The target was a domain of unknown function (DUF) from Eubacteriales, based on an E. rectale gene description.

Target sequence: MNDMNGEPLKKHIMDTVKEWQMKIGYRPESMKLYYPAVSLAELLDLPEDAGKEQLQRALLGFAEKEEAFLGKLSFAEREDRWELTVPPEGCTWIHENVPDSPLLTDFIRTITTPGKTLEDVRTCFAHYALPGHPLQEADHVHDGMGRVFFYEGGQPDEYVYCVEEDDFGLTYHRFTMEDYKKII

Starting 67-residue minibinder: GRPRIIHVEPPDSVSRFLAVIEKPDGEPVPVRALSENPKAIEAVADSDDPEVLALVEQIVAYLARRL

The two are predicted to dock like this:
């Protein structure tokens, strides 16, 4: 069956690699990403209960299709996650061809600047809200010291940002909306 | 100046980077998970600087307490 849709996984890989390039700088090195099987199934438009062989076939097809852009992807099953390796040429392609998001640039600067607070994060997200796509907030369900941010309709950013204060300042975890729905 | 921790990640993130340490010159030093098991908080940074290595130990201890 060749009905899988790899565009969501491609986007997620690109977004994740770009996010880290913005935090630590671009390097001509491979990058490893560790996905739970259920997340890969969702990102490949497969049933959530897709088996190991179905995932392997879909990942092989995905890797072949995207080789021209992301380079020769490799993957391996590790305990409770799949390890996907983006080769150096894929990381280079992302660096050269995926523009830095102004929102993400400002957000990362806020997160990494001493003295910034959750209010500074809210102000950052509010600054980029578009008409018809208002910023949404919720209380973070873990540890009680955080807040959740996302935009209605997924514009200008489709991710859910769970942000909290910790001993070292601000930290965050970024989810797809589908993954976020599974934990609330 | 001295190096400092500027960002700490949840240990279950897809990237398996655990933190970023900023050197006095502004250069970021990523702290990577060493173990494939997210419950085993072990980390490494590409630095011989004792102050950076001490911060890595602080990061590991902090994350282990949150498990």
């Amino acid at each position: 069956m060749n009905d899988m849709n790899g565009e969501p996984l491609k986007k997620h890989i690109m977004d994740t690699v770009k996010e880290w390039q913005m935090k630590i700088g671009y390097r001509p090195e491979s990058m490893k990403l560790y996905y739970p099987a259920v997340s890969l199934a969702e990102l490949l438009d497969l049933p959530e209960d897709a088996g190991k062989e179905q995932l392997q076939r879909a990942l092989l097809g995905f890797a072949e299709k995207e080789e021209a852009f992301l380079g020769k992807l490799s993957f391996a099953e590790r305990e409770d996650r799949w390890e996907l390796t983006v080769p150096p040429e894929g990381c280079t392609w992302i660096h050269e061809n995926v523009p830095d998001s102004p929102l993400l640039t400002d957000f990362i600067r806020t997160i990494t600047t001493p003295g910034k607070t959750l209010e500074d994060v809210r102000t950052c997200f509010a600054h980029y809200a578009l008409p018809g796509h208002p910023l949404q907030e919720a209380d973070h369900v873990h540890d009680g010291m955080g807040r959740v941010f996302f935009y209605e309709g997924g514009q200008p950013d489709e991710y859910v940002y769970c942000v909290e204060e910790d001993d070292f300042g601000l930290t965050y975890h970024r989810f797809t909306m589908e993954d976020y729905k599974k934990i609330i | 100046g001295r190096p400092r921790i500027i960002h700490v990640e949840p240990p279950d993130s897809v990237s398996r980077f655990l933190a970023v340490i900023e050197k006095p010159d502004g250069e970021p030093v990523p702290v990577r998970a060493l173990s494939e098991n997210p419950k085993a908080i072990e980390a490494v940074a590409d630095s011989d600087d004792p102050e950076v290595l001490a911060l890595v130990e602080q990061i590991v201890a902090y994350l282990a307490r949150r498990l």

The site comprised a target helix bearing W20, K23 and I24, strands bearing M31 to Y35 and T171 to H173, and nearby loop residues including E79 and F168. All structures and binding changes were computed rather than measured. Mutations refer to the binder, and each variant was built on and compared with the reference, the best design up to that point.

E9D shortened a strand residue that lay against target W20 and formed a salt bridge with K23. Put simply, the binder was predicted to stick about as before, and the reference was kept. D9 only grazed target W20, K23 and Y172, suggesting that the salt bridge was dispensable.

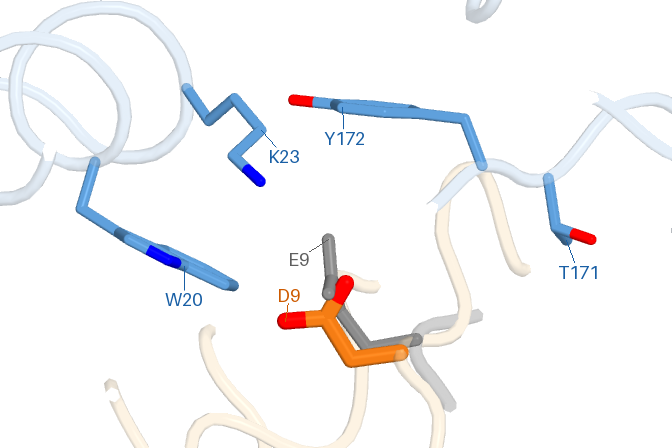
E9D is shown with target W20, K23, T171 and Y172 (old side chain gray, new one orange, target residues blue). Only one of the repeated predictions is pictured each time, with dashes for its possible hydrogen bonds; only those that persist from model to model count as bonds in the text.

D12E lengthened a loop residue whose backbone hydrogen-bonded to target R81. The sequence containing it bound more loosely in the model and was set aside. E12 rested against target H173 without the R81 bond, so the longer side chain may have shifted the loop.

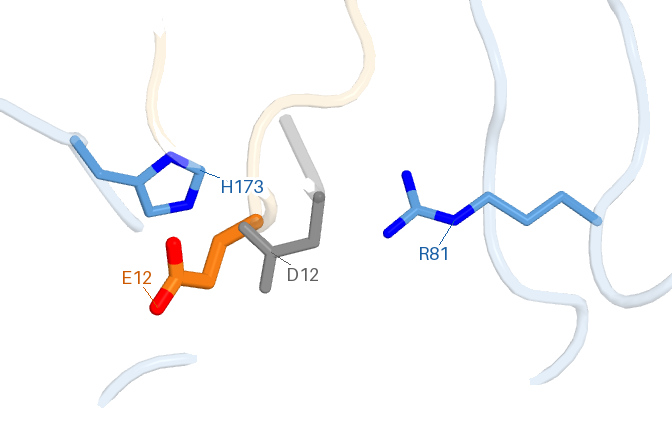
D12E is shown with target R81 and H173.

F17R+P28E replaced a loop phenylalanine nestled against target W20, I24 and M31, and a strand proline touching I24. Predicted binding was severely impaired, and the pair was dropped. The binder could not be placed reliably on the target. Charged groups probably suited this hydrophobic patch poorly, although neither mutation was tested alone.

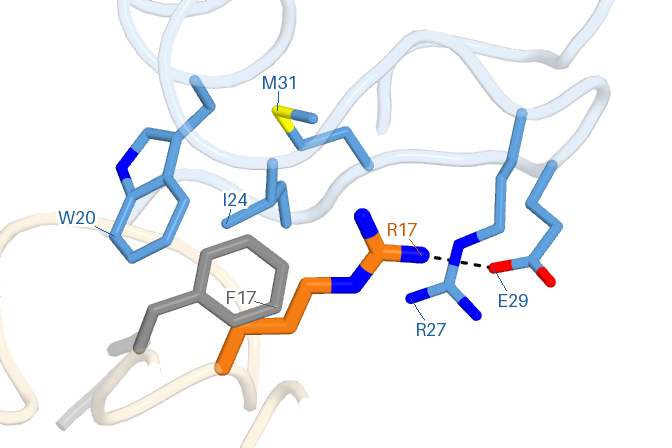
F17R is shown with target W20, I24, R27, E29 and M31.

Y62M altered a helix residue that contacted target D166, D167 and F168. It made the modelled binder stick less tightly and was not retained. M62 kept only the F168 contact, and binder V8 lost its backbone hydrogen bond to target T171. The broad tyrosine ring probably covered this target loop better.

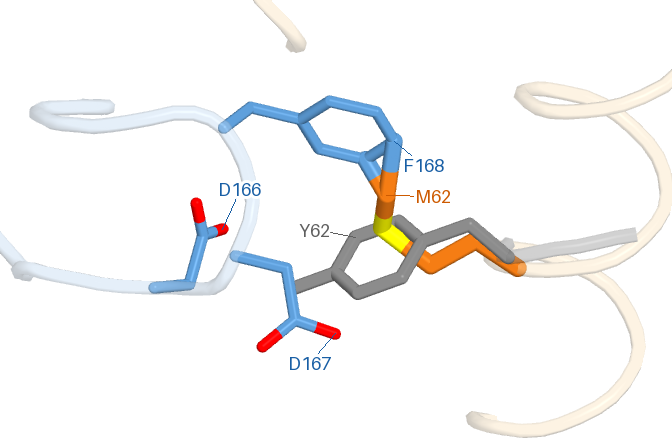
Y62M is shown with target D166, D167 and F168.

E36P removed a loop glutamate that formed a salt bridge with target R78 but also sat near the like-charged E83. This sequence was predicted to bind more tightly and became the reference. P36 lay against target Y34, R78 and E79. Wider packing, relief of repulsion and a stiffer loop may together have outweighed the lost salt bridge.

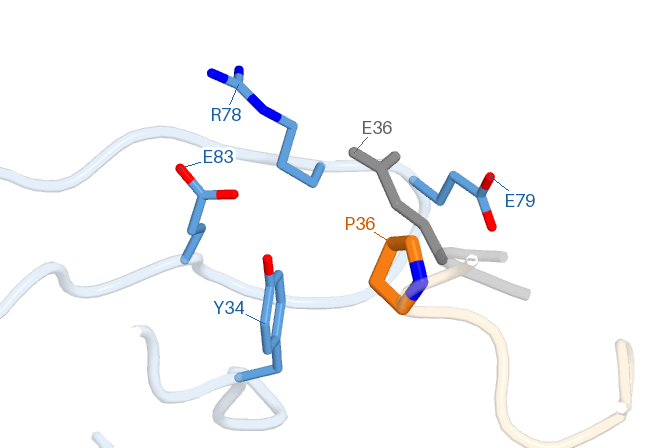
E36P is shown with target Y34, R78, E79 and E83.

V8M enlarged a strand residue resting on target F168. In computed binding, the variant was impaired, and valine was kept. M8 touched both F168 and T171 of the target, while binder Y62 lost contact with target D166. The longer side chain may have disturbed neighbouring packing.

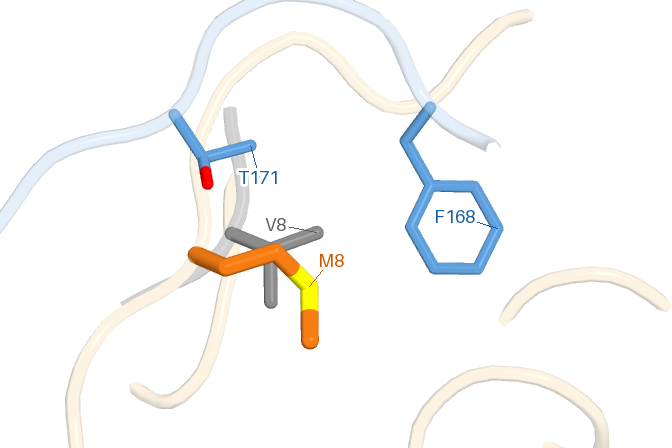
V8M is shown with target F168 and T171.

R16V+R66Y replaced a loop arginine lying against target Y34 and a helix arginine salt-bridged to target E164. Together they were predicted to make the binder stick far less tightly, and both were discarded. V16 still touched Y34, whereas Y66 had no consistent partner. The lost salt bridge may have contributed, but the two effects could not be separated.

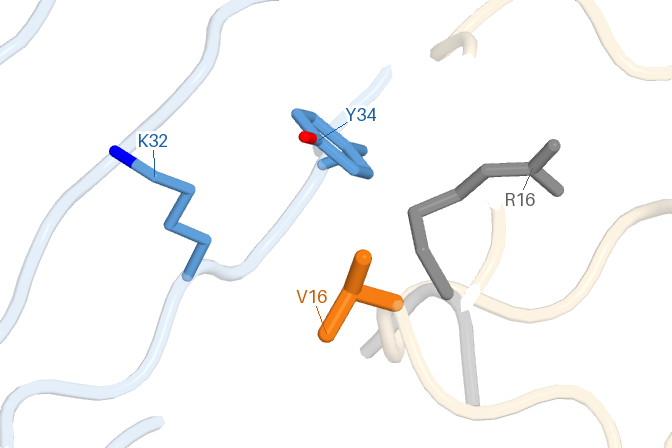
R16V is shown with target K32 and Y34.

R16E+A40K changed the same arginine beside target Y34, along with a loop alanine lacking any stable target contact. The resulting sequence bound more tightly in the model and became the reference. E16 packed against target K32 and Y34 and hydrogen-bonded to the K32 backbone through both its own backbone and its side chain. K40 made no steady contact, but binder S13 and N37 gained hydrogen bonds to target R81 and E79, respectively. The contacts suggested a role for E16, although this variant did not isolate it.

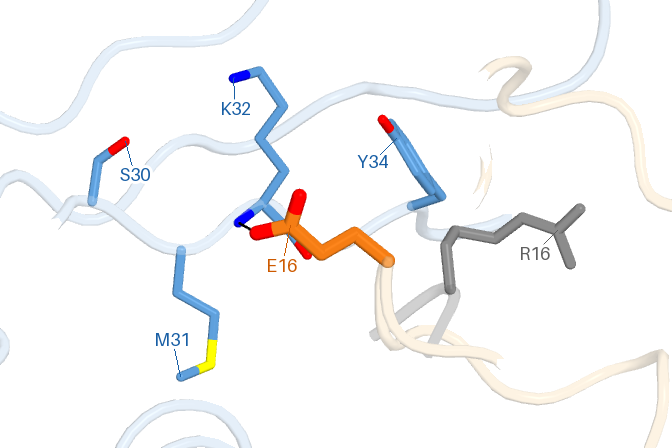
R16E is shown with target S30, M31, K32 and Y34.

E16N put a shorter, neutral residue in place of the glutamate engaging target K32 and Y34. Modelled binding was impaired, so E16 stayed. N16 preserved the packing and backbone pairing but lacked the side-chain hydrogen bond to the K32 backbone, probably for want of reach.

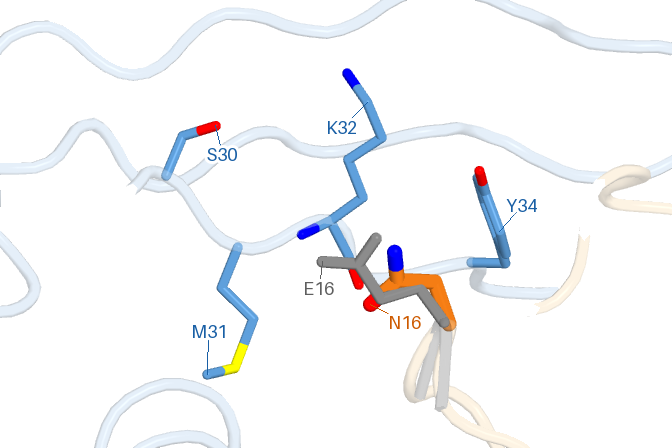
E16N is shown with target S30, M31, K32 and Y34.

P10Q+Y62R changed a loop proline touching target H173 and the tyrosine against target D167 and F168. In short, the binder was expected to stick less tightly, and neither mutation was kept. Q10 contacted target Y172 and H173 and hydrogen-bonded to the C162 backbone, while R62 kept its packing and added a salt bridge to target D167. These gains did not explain the result, although loss of the aromatic ring would be consistent with Y62M.

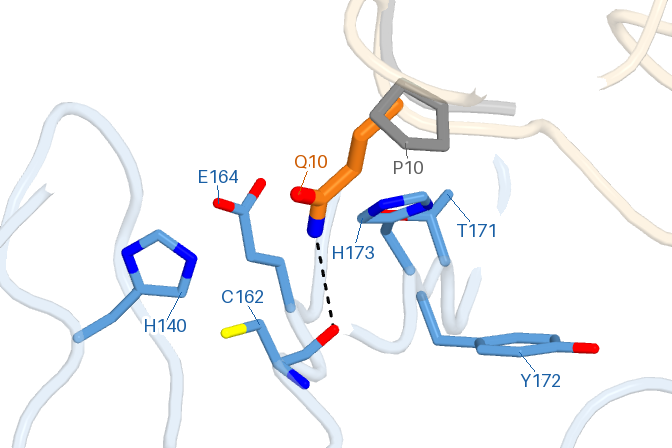
P10Q is shown with target H140, C162, E164, T171, Y172 and H173.

E16D kept the charge but shortened the side chain contacting target K32 and Y34. The sequence containing it was predicted to bind far more loosely and was set aside. Like asparagine, aspartate retained the backbone pairing but lost the side-chain hydrogen bond, and binder N37 again ceased to pack against target E79. Charge alone thus seemed insufficient, though the contacts did not reveal why aspartate cost more.

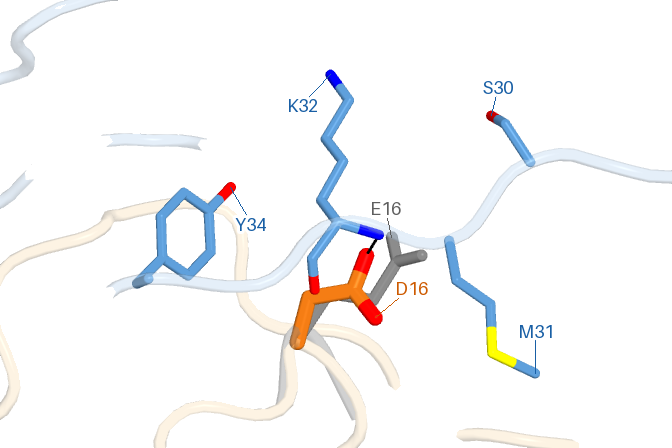
E16D is shown with target S30, M31, K32 and Y34.

A33R placed a long side chain at a strand position with no consistent target contact. Computed binding was improved, and the variant became the reference. R33 lay against target Y34, binder S35 and K40 gained a hydrogen bond and a salt bridge, respectively, with target E79, and binder H7 met target W20. Arginine packs well against aromatic rings and may also have steadied the adjoining binder loop.

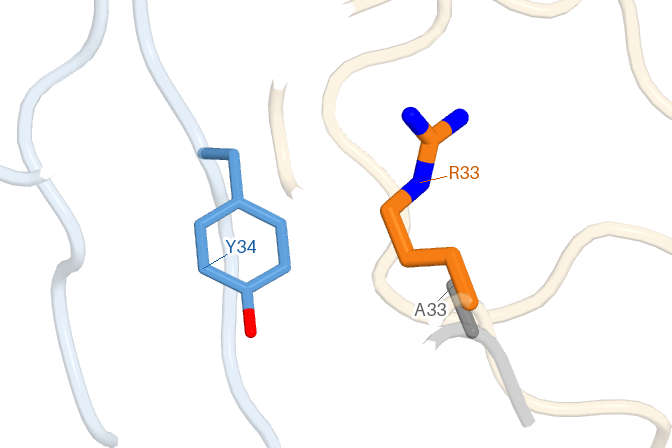
A33R is shown with target Y34.

P10H exchanged the proline beside target H173 for histidine. The binder was predicted to stick much as before, leaving the reference in place. H10 maintained the H173 contact, suggesting that proline's rigidity was not required.

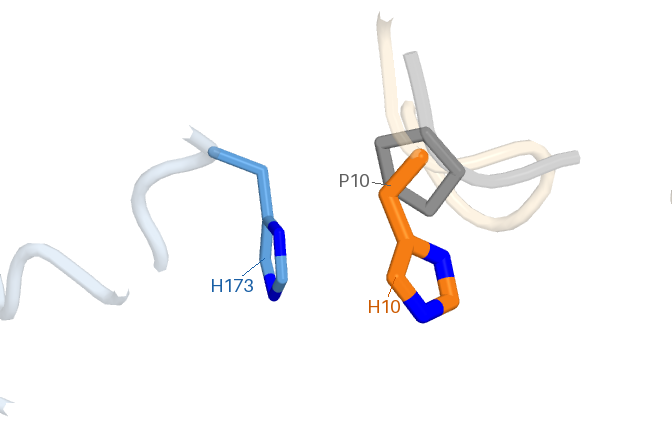
P10H is shown with target H173.

E9A+R65K trimmed the glutamate contacting target W20 and K23 and replaced a helix arginine that only brushed target D167. This sequence bound with essentially unchanged tightness in the model and was not adopted. A9 still touched W20 without the K23 salt bridge, and K65 had no stable partner. As with E9D, the bridge appeared to contribute little.

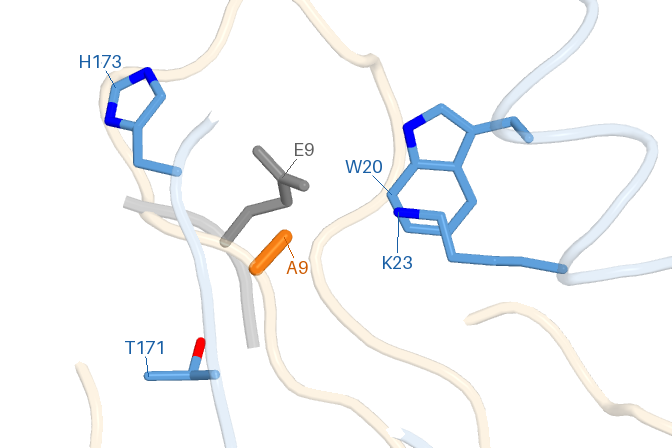
E9A is shown with target W20, K23, T171 and H173.

P10D introduced an acid in place of the proline resting on target H173. Predicted binding was about the same, and the reference was kept. D10 retained the contact and added a hydrogen bond to H173, a gain perhaps offset by the cost of stripping water from a carboxylate.

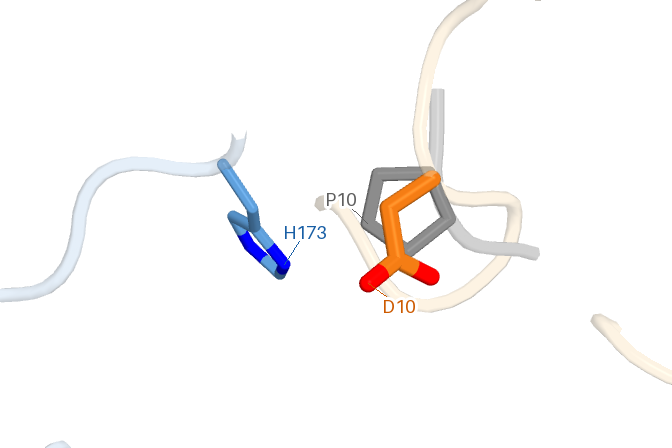
P10D is shown with target H173.

I5V shortened a strand residue lying against target F168. Put simply, the modelled binder stuck about as before, and isoleucine stayed. V5 still reached F168, so either branched hydrophobic residue seemed adequate.

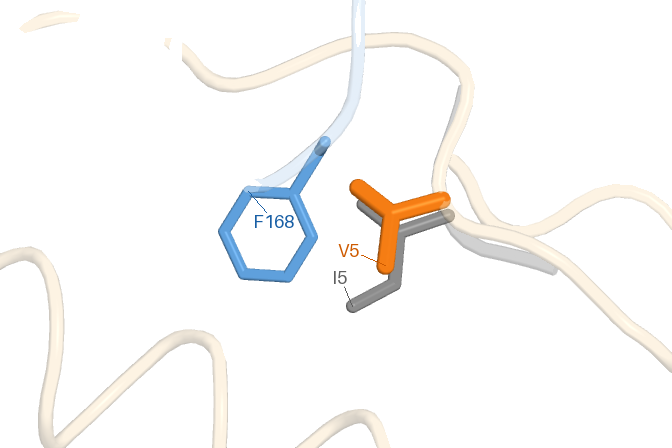
I5V is shown with target F168.

The best design overall carried R16E+A33R+E36P+A40K. It was predicted to bind far better than the starting design, with a confidently modelled interface.

Final sequence: GRPRIIHVEPPDSVSEFLAVIEKPDGEPVPVRRLSPNPKKIEAVADSDDPEVLALVEQIVAYLARRL

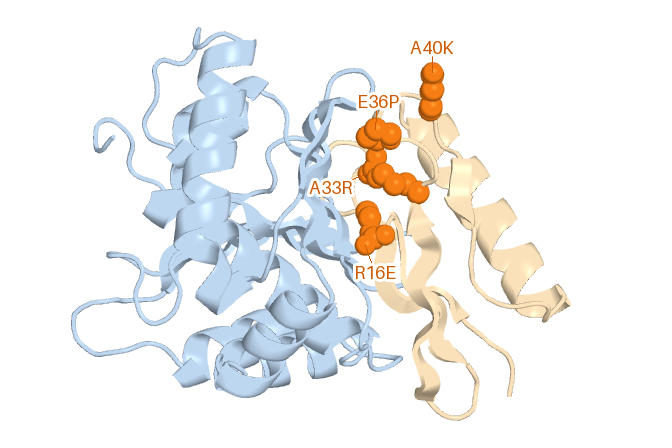
The final complex is shown with the target pale blue, the binder pale orange and the side chains differing from the start as orange spheres.

Taken together, the predictions favored a binder that covered the target's hydrophobic patches and closely engaged the region around K32, Y34 and E79. The binder offered F17 and P28 to the patch formed by target W20, I24 and M31, and branched hydrophobic residues at positions 5 and 8, with tyrosine at 62, to target F168. Around target Y34, the preferred binder residues were glutamate at 16, long enough to reach the K32 backbone, arginine at 33 and proline at 36, with polar S35, N37 and K40 facing target E79. Binder positions 9 and 10 tolerated several side chains. The predictions disfavored charging binder positions 17 and 28 together, shortening E16, lengthening V8 or D12, replacing Y62, and combining R16V with R66Y, and an added hydrogen bond or salt bridge did not by itself ensure tighter computed binding.